Mutations in a minibinder designed against the flagellar chaperone FliS

A phenylalanine stood at the center of the site on bacterial FliS, a flagellar secretion chaperone, amid leucines and flanked by charged residues. The 79-residue minibinder covered this surface with its second and third helices. All structures and binding effects described here were computed, not measured.

Target sequence: MYKKNAHELYKNVQITTTDKGRLLLMMYEGAIKFLRQAKSGLESNDIPKFCRFLSKAQAIIAELMNTLDFEKGGKIARDLDRLYDFMLFYLTEANLQRDAEKVQKVIELIDTIYSAYKEIIENQKESTKAVEEDKEDSSSEEKPSGRIEISL

Starting binder: MEEEILKELEEAKDELMSAIENGGSSPDELMDLFIKALKLLVKLVKKSPDGDSEIVQKGFDAFSEMLDLVYEIYRKKSQ

Predicted complex (target, then binder):
């Protein structure tokens, strides 16, 4: 099989379905946001807020588990499934113990995975943007179209 | 370098196993080692996005072993 450099493999695997990748990032962002609001609820002794937002975060994590593709993902998908299930277990413990530090640990886990996917997408955009910025560096020399108007 | 990242990940696995064998590790210490290992795995994958790399595969194997250990400990303690 053809071996390609990292950039070509990245392009070929990078989100043949852009909508699916964008949805994934939004789910991670939502889970992190809800966990931060749940933690805020504990810190302010607002138990209804804590319970509501913890439940919303757990629902997102459960949905992430349900969207795994075990046929294409193989061992990685099985490991992610276990990791998400562990997060749900750990959040249940945080709920029973009213433990804000446990909530924070799950935020760290999700943020680590999220940052990997976001960085992959941003590296692709930076590569494209760097090419555009080289072109844009000469754009300050681009005069208003007064000459073009005169010509035509 | 990929080989250094893999070595650090395998060292984190060995540290986790040693902590479990010593029997005195707090749940938070095991979680911290696990988070460290996940960060190393993500770093390894970013440096070698080719999923066929032997170094990347060894990284996933080491992380998978750590995940199994942590998962079983937390699930068993909930009995």
């Amino acid at each position: 099989m053809y071996k390609k450099n990292a950039h070509e493999l990245y392009k070929n695997v990078q989100i043949t379905t852009t909508d699916k990748g964008r949805l994934l990032l939004m789910m991670y962002e939502g889970a992190i946001k809800f966990l931060r609001q749940a933690k805020s609820g504990l810190e302010s002794n607002d138990i209804p807020k804590f319970c509501r937002f913890l439940s919303k975060a757990q629902a997102i994590i459960a949905e992430l588990m349900n969207t795994l593709d075990f046929e294409k993902g193989g061992k990685i998908a099985r490991d992610l499934d276990r990791l998400y299930d562990f997060m749900l277990f750990y959040l249940t413990e945080a709920n029973l113990q009213r433990d804000a530090e446990k909530v924070q640990k799950v935020i760290e886990l999700i943020d680590t995975i999220y940052s990997a996917y976001k960085e992959i997408i941003e590296n692709q955009k930076e590569s494209t943007k760097a090419v555009e910025e080289d072109k844009e560096d000469s754009s300050s020399e681009e005069k208003p179209s007064g000459r073009i108007e005169i010509s035509l | 370098m990929e080989e250094e990242i893999l070595k650090e990940l395998e060292e984190a696995k060995d540290e986790l196993m040693s902590a479990i064998e010593n029997g005195g590790s707090s749940p938070d210490e095991l979680m911290d080692l696990f988070i460290k290992a996940l960060k190393l795995l993500v770093k390894l994958v970013k440096k070698s996005p080719d999923g066929d790399s032997e170094i990347v595969q060894k990284g996933f194997d080491a992380f998978s072993e750590m995940l199994d250990l942590v998962y079983e400990i937390y699930r068993k303690k909930s009995q």

Each mutant was made from, and compared with, the best design so far, called the baseline. Residues belong to the binder unless assigned to the target.

Ser64Arg replaced a third-helix serine that hydrogen-bonded to target Asp79. Carrying it, the binder was improved in predicted binding and became the baseline. The arginine formed a salt bridge with target Asp79 and lay against target Lys75, whose bridge to Asp61 disappeared. The longer side chain may have helped, although the binder also shifted, obscuring the cause.

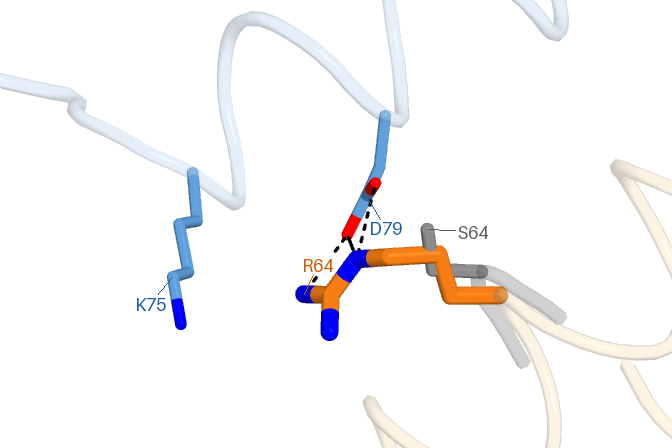
Ser64Arg beside target Lys75 and Asp79, with the old side chain gray, the new one orange and target residues blue. Throughout, dashed lines are the polar contacts of just the one model drawn; a bond that most other predictions lack is treated as absent in the text.

Lys46Glu reversed a second-helix charge that paired with target Glu119. The mutant showed a predicted affinity loss. The binder moved, and the glutamate only grazed target Ala116 and Glu119, probably because the two acids repelled each other.

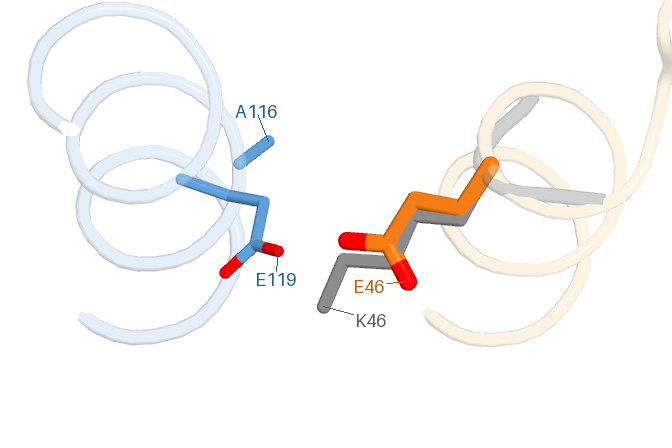
Lys46Glu near target Ala116 and Glu119, with the old binder overlaid on the new pose.

Asp68Tyr replaced the third-helix salt-bridge partner of target Arg82. Introducing it sharply lowered predicted binding. The tyrosine made little contact with that arginine, and the pose changed. A bulky ring apparently made a poor substitute for a short polar side chain.

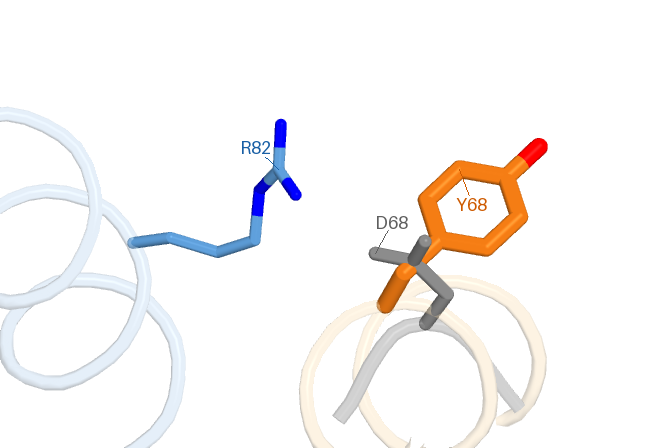
Asp68Tyr near target Arg82.

Leu38Tyr enlarged a second-helix residue resting on target Leu109 and Thr112. The binder was impaired in modelled binding. The ring additionally reached target Leu83 and Ile113, but neighboring Ile35 and Lys39 each lost a partner, suggesting that it was too large for this patch.

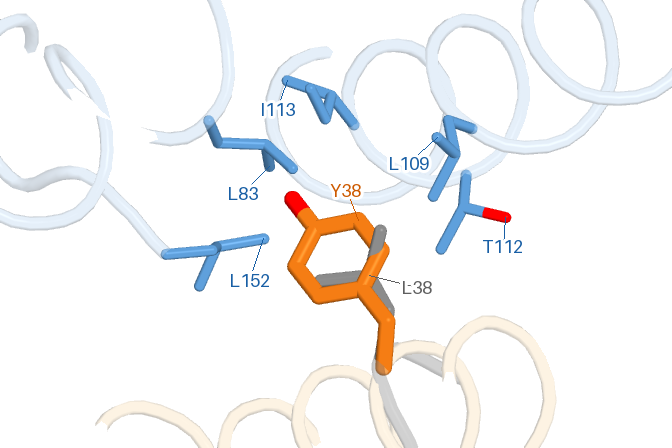
Leu38Tyr among target Leu83, Leu109, Thr112, Ile113 and Leu152.

Arg64Gln shortened and neutralized the side chain lying against target Lys75 and Asp79. The result was a large predicted affinity loss. No reliable arrangement of the complex emerged, so the contacts offered no explanation.

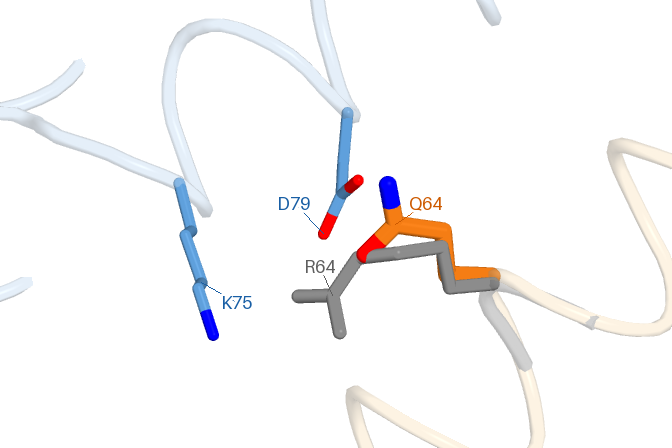
Arg64Gln near target Lys75 and Asp79, with the mutant overlaid on the earlier pose.

Val70Ile added a methyl group to a third-helix residue touching target Phe86, the central phenylalanine. This lowered predicted binding. The isoleucine kept that contact, while Tyr71 no longer rested on target Asp85, perhaps reflecting slight crowding.

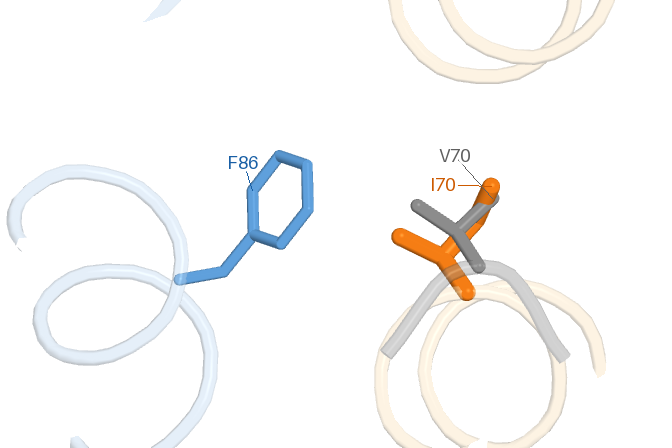
Val70Ile against target Phe86.

Tyr71Gln removed a third-helix ring that lay along target Arg82 and Asp85 and hydrogen-bonded to the latter. Predicted binding was severely impaired. The complex could not be placed with confidence, but the loss of the ring's broad nonpolar face was a plausible cause.

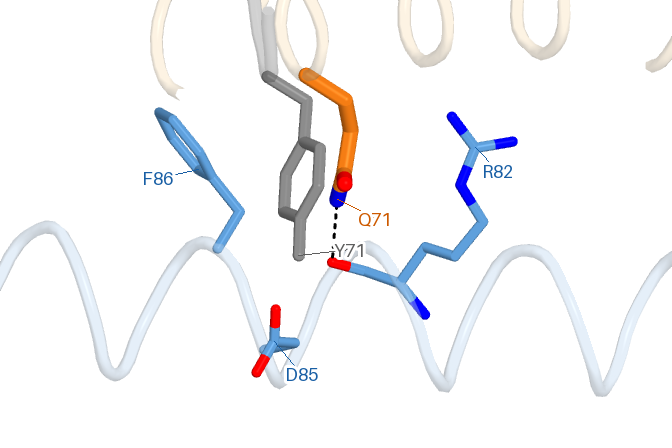
Tyr71Gln near target Arg82, Asp85 and Phe86.

Gly51Ser altered the loop between the two helices, where glycine only brushed target Lys4 and Ala6. Predicted affinity remained about level, and the baseline stood. The serine met target Ala6 and Leu9, contacts that seemed to add little.

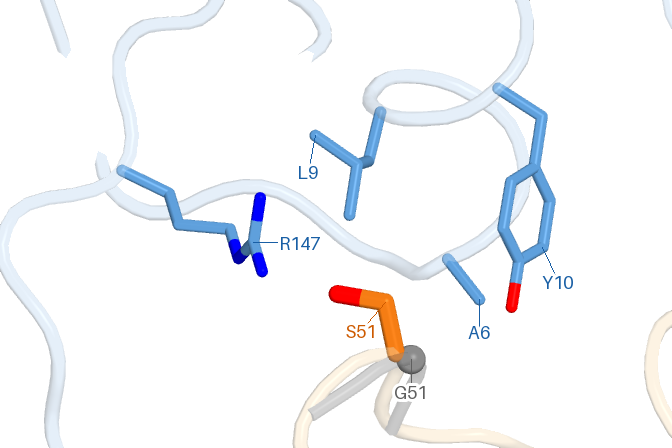
Gly51Ser near target Ala6, Leu9, Tyr10 and Arg147, with the old binder overlaid on the new pose.

Gly51Ile put a branched nonpolar residue at the same lightly engaged position. It raised predicted binding and was carried forward. The isoleucine had no consistent target partner in this mutant, so contacts did not explain the gain. Restricting the loop's flexibility was one possibility.

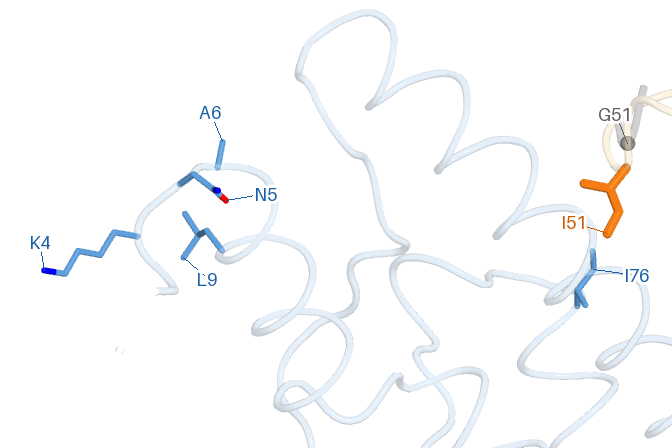
Gly51Ile near target Lys4, Asn5, Ala6, Leu9 and Ile76.

Lys46Leu removed the charge that paired with target Glu119. The binder was improved in predicted binding, and the mutation joined the baseline. Leucine settled against target Ala116, Glu119 and Ile120. Covering this largely nonpolar patch was probably worth more than an exposed salt bridge, for which water competes.

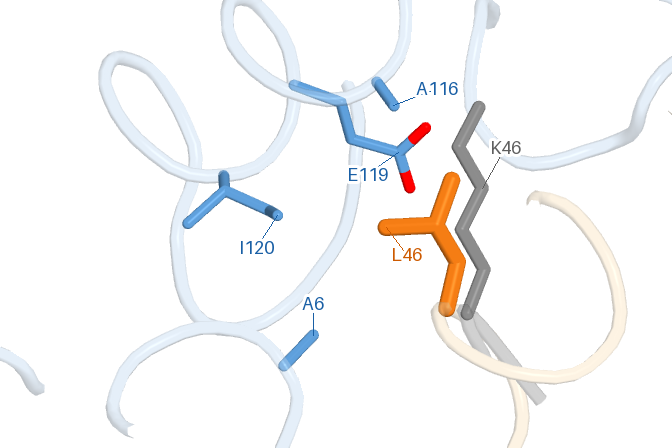
Lys46Leu among target Ala6, Ala116, Glu119 and Ile120, with the old binder overlaid on the new pose.

Asp52Asn neutralized a loop residue in marginal contact with target Lys4. Computed affinity was essentially unchanged, and the mutation was not kept. Asparagine found no stable partner, and Ile51 exchanged a backbone hydrogen bond with target Lys4 for contact with target Ile76. The loop seemed to tolerate either arrangement.

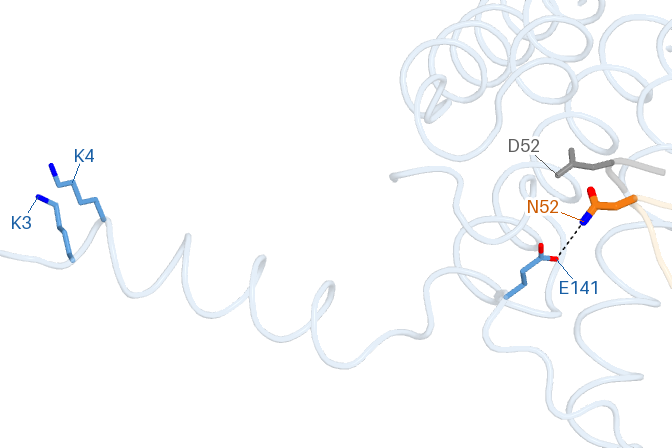
Asp52Asn near target Lys3, Lys4 and Glu141.

Leu67Ile moved the branch point of a third-helix side chain resting on target Arg82 and Leu83. Introducing it lowered predicted binding. Isoleucine touched target Asp79 instead, and Leu38 also lost target Leu83. Branching near the backbone probably left that hydrophobic residue less well covered.

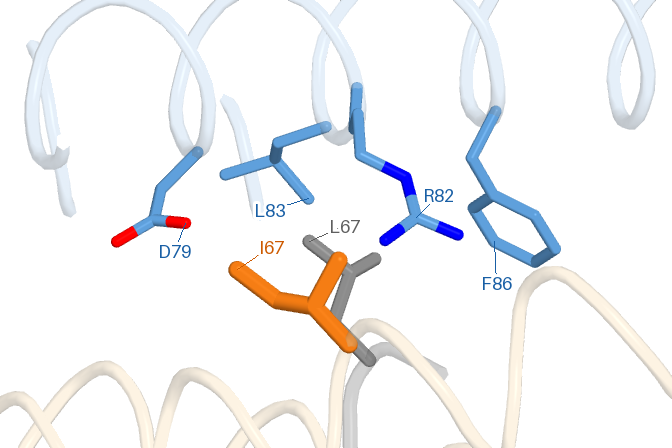
Leu67Ile near target Asp79, Arg82, Leu83 and Phe86.

Asp32Tyr, Leu46Phe and Tyr74Ile were combined. Asp32 had paired with target Lys105, Leu46 had covered target Ala116, Glu119 and Ile120, and Tyr74 had lain on target Phe86, Phe89 and Tyr90. The binder was impaired in predicted binding. Tyr32 had no lasting contact, Phe46 added target Ala6, and Ile74 kept the aromatic partners. The lost salt bridge may have mattered, but no mutation could be singled out.

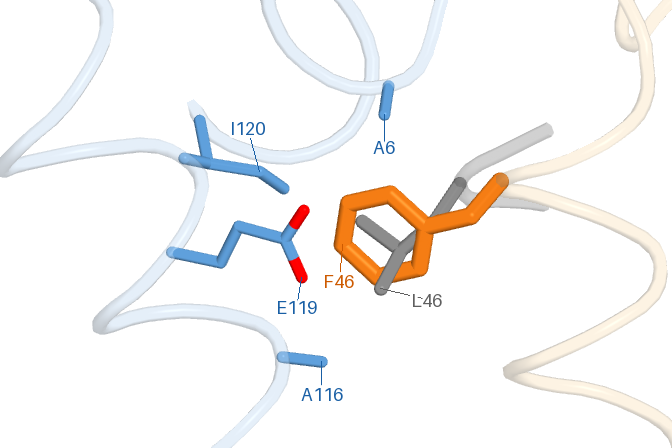
Leu46Phe among target Ala6, Ala116, Glu119 and Ile120.

Arg64Gln, Tyr71Leu and Arg75Tyr together changed third-helix residues that engaged target Asp79 (Arg64) and Asp85 (Tyr71 and Arg75). The mutant showed a predicted affinity loss. Gln64 hydrogen-bonded to target Lys75 and Asp79, Leu71 touched target Arg82 and Phe86, and Tyr75 hydrogen-bonded to target Asp85. These neutral contacts apparently did not make up for those removed, though individual effects were unresolved.

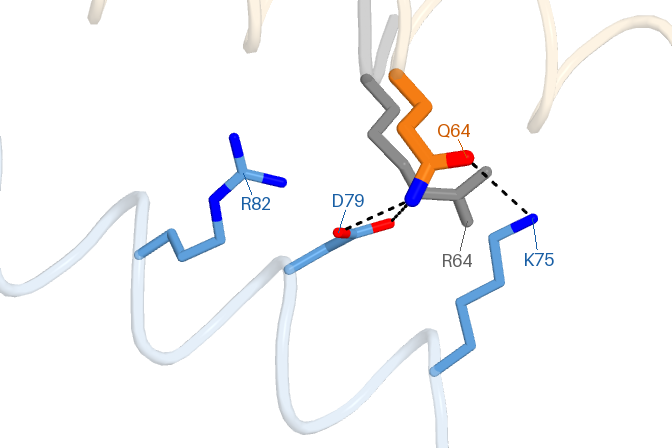
Arg64Gln near target Lys75, Asp79 and Arg82.

Leu46Arg returned a positive charge to the position covering target Ala116, Glu119 and Ile120. It lowered modelled binding. Arginine formed a salt bridge with the glutamate but left both nonpolar residues, again suggesting that covering them mattered more.

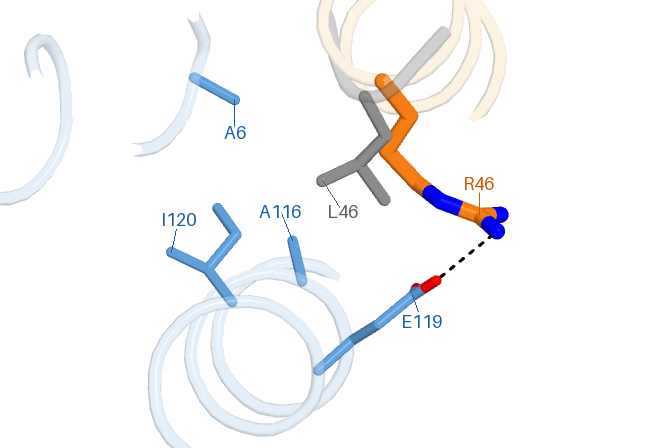
Leu46Arg near target Ala6, Ala116, Glu119 and Ile120.

Val45Ile, Lys47Ile and Tyr74Ile were introduced together. Val45 had touched target Ala6, Lys47 had no regular partner, and Tyr74 had met target Phe86, Phe89 and Tyr90. The binder was improved in predicted binding, and all three entered the baseline. Ile45 additionally reached target Leu9, Ile47 stayed unengaged, and Ile74 retained the aromatic partners. Phe34 and Leu67 gained target Phe86, and Tyr71 gained target Phe89. Closer nonpolar packing probably contributed, but the credit could not be divided.

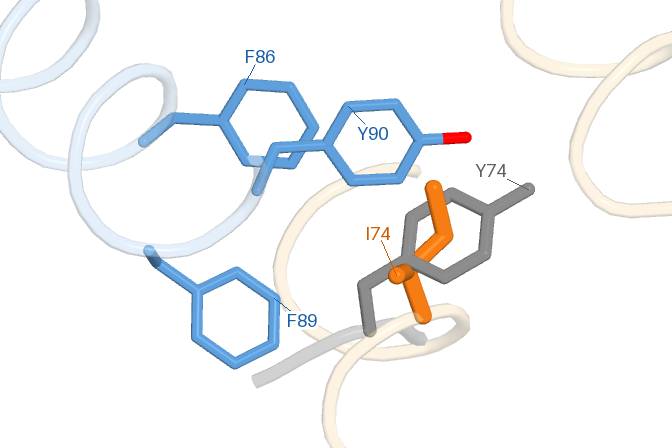
Tyr74Ile against target Phe86, Phe89 and Tyr90.

Val42Thr placed a hydroxyl on a second-helix residue touching target Thr112 and Ala116. Predicted affinity stayed about the same, and valine was retained. Threonine kept only the alanine contact, its similar shape perhaps sufficing.

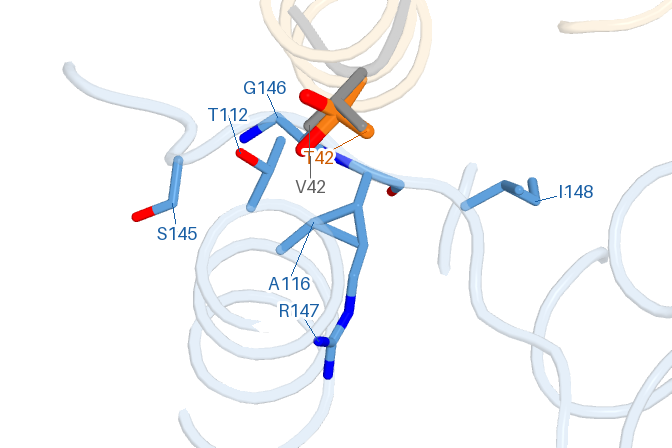
Val42Thr near target Thr112, Ala116, Ser145, Gly146, Arg147 and Ile148.

Asp50Glu, Asp68Thr and Ser78Phe replaced residues that respectively touched target Lys3, formed a salt bridge with target Arg82 and hydrogen-bonded to target Glu93. Together they left predicted binding intact and were not adopted. Glu50 disengaged, Thr68 hydrogen-bonded to target Arg82, and Phe78 spread over target Glu93, Gln97 and Lys102. Each may have been neutral, or gains and losses may have cancelled.

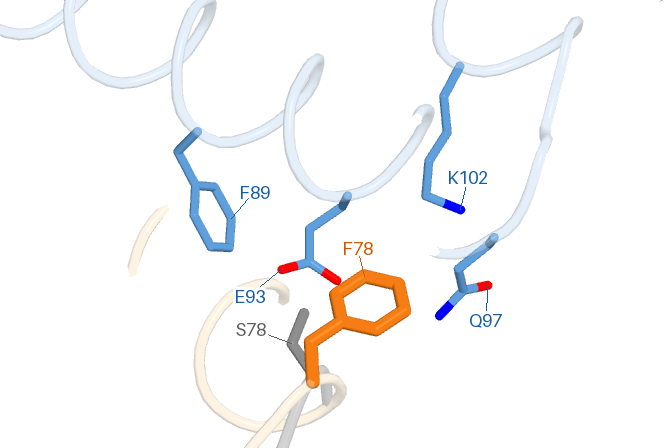
Ser78Phe near target Phe89, Glu93, Gln97 and Lys102.

Arg64Ile removed the salt bridge to target Asp79 and the like charge beside target Lys75. The binder was about unchanged in predicted binding, and arginine stayed. Isoleucine rested on target Asp79, while Asp61 regained its bridge to target Lys75, possibly in compensation. A positive charge at position 64 was therefore not essential in this baseline.

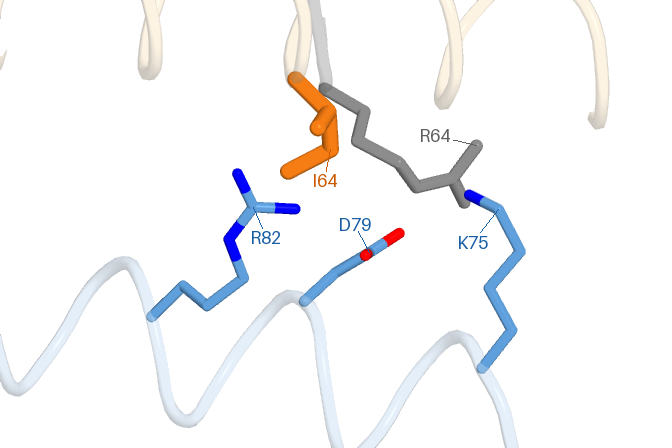
Arg64Ile near target Lys75, Asp79 and Arg82.

The best design carried Val45Ile, Lys46Leu, Lys47Ile, Gly51Ile, Ser64Arg and Tyr74Ile. It was predicted to bind far better than the starting design, with a confidently modelled interface in which Ile51 lay against target Lys4, Asn5 and Leu9.

Final binder: MEEEILKELEEAKDELMSAIENGGSSPDELMDLFIKALKLLVKLILISPDIDSEIVQKGFDAFREMLDLVYEIIRKKSQ

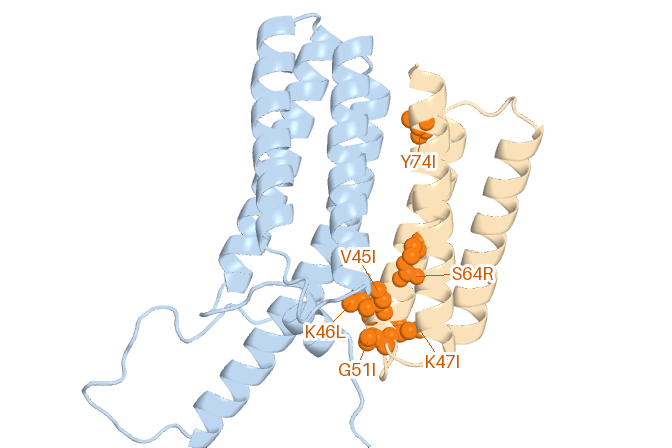
The final complex, with the target pale blue, the binder pale orange and side chains differing from the start as orange spheres.

Overall, the predictions favored closely fitted nonpolar side chains over target Leu83, Phe86, Phe89, Tyr90 and Leu109, supplied by Met31, Phe34, Ile35, Leu38, Leu67, Val70, Tyr71 and Ile74. Extra bulk at positions 38 and 70, altered branching at 67 and glutamine at 71 were disfavored. Toward target Ala116 and Ile120, they preferred leucine at position 46 to either charge, despite the adjacent glutamate. In the loop, they favored isoleucine at 51, for uncertain reasons.

At the charged rim, the predictions supported a short polar residue at position 68 facing target Arg82, with tyrosine to be avoided. Opposite target Asp79, position 64 did well with arginine or, in the final setting, isoleucine, whereas both mutants containing glutamine there fared worse. Additional contacts alone did not ensure a predicted gain, particularly when neighboring residues lost theirs.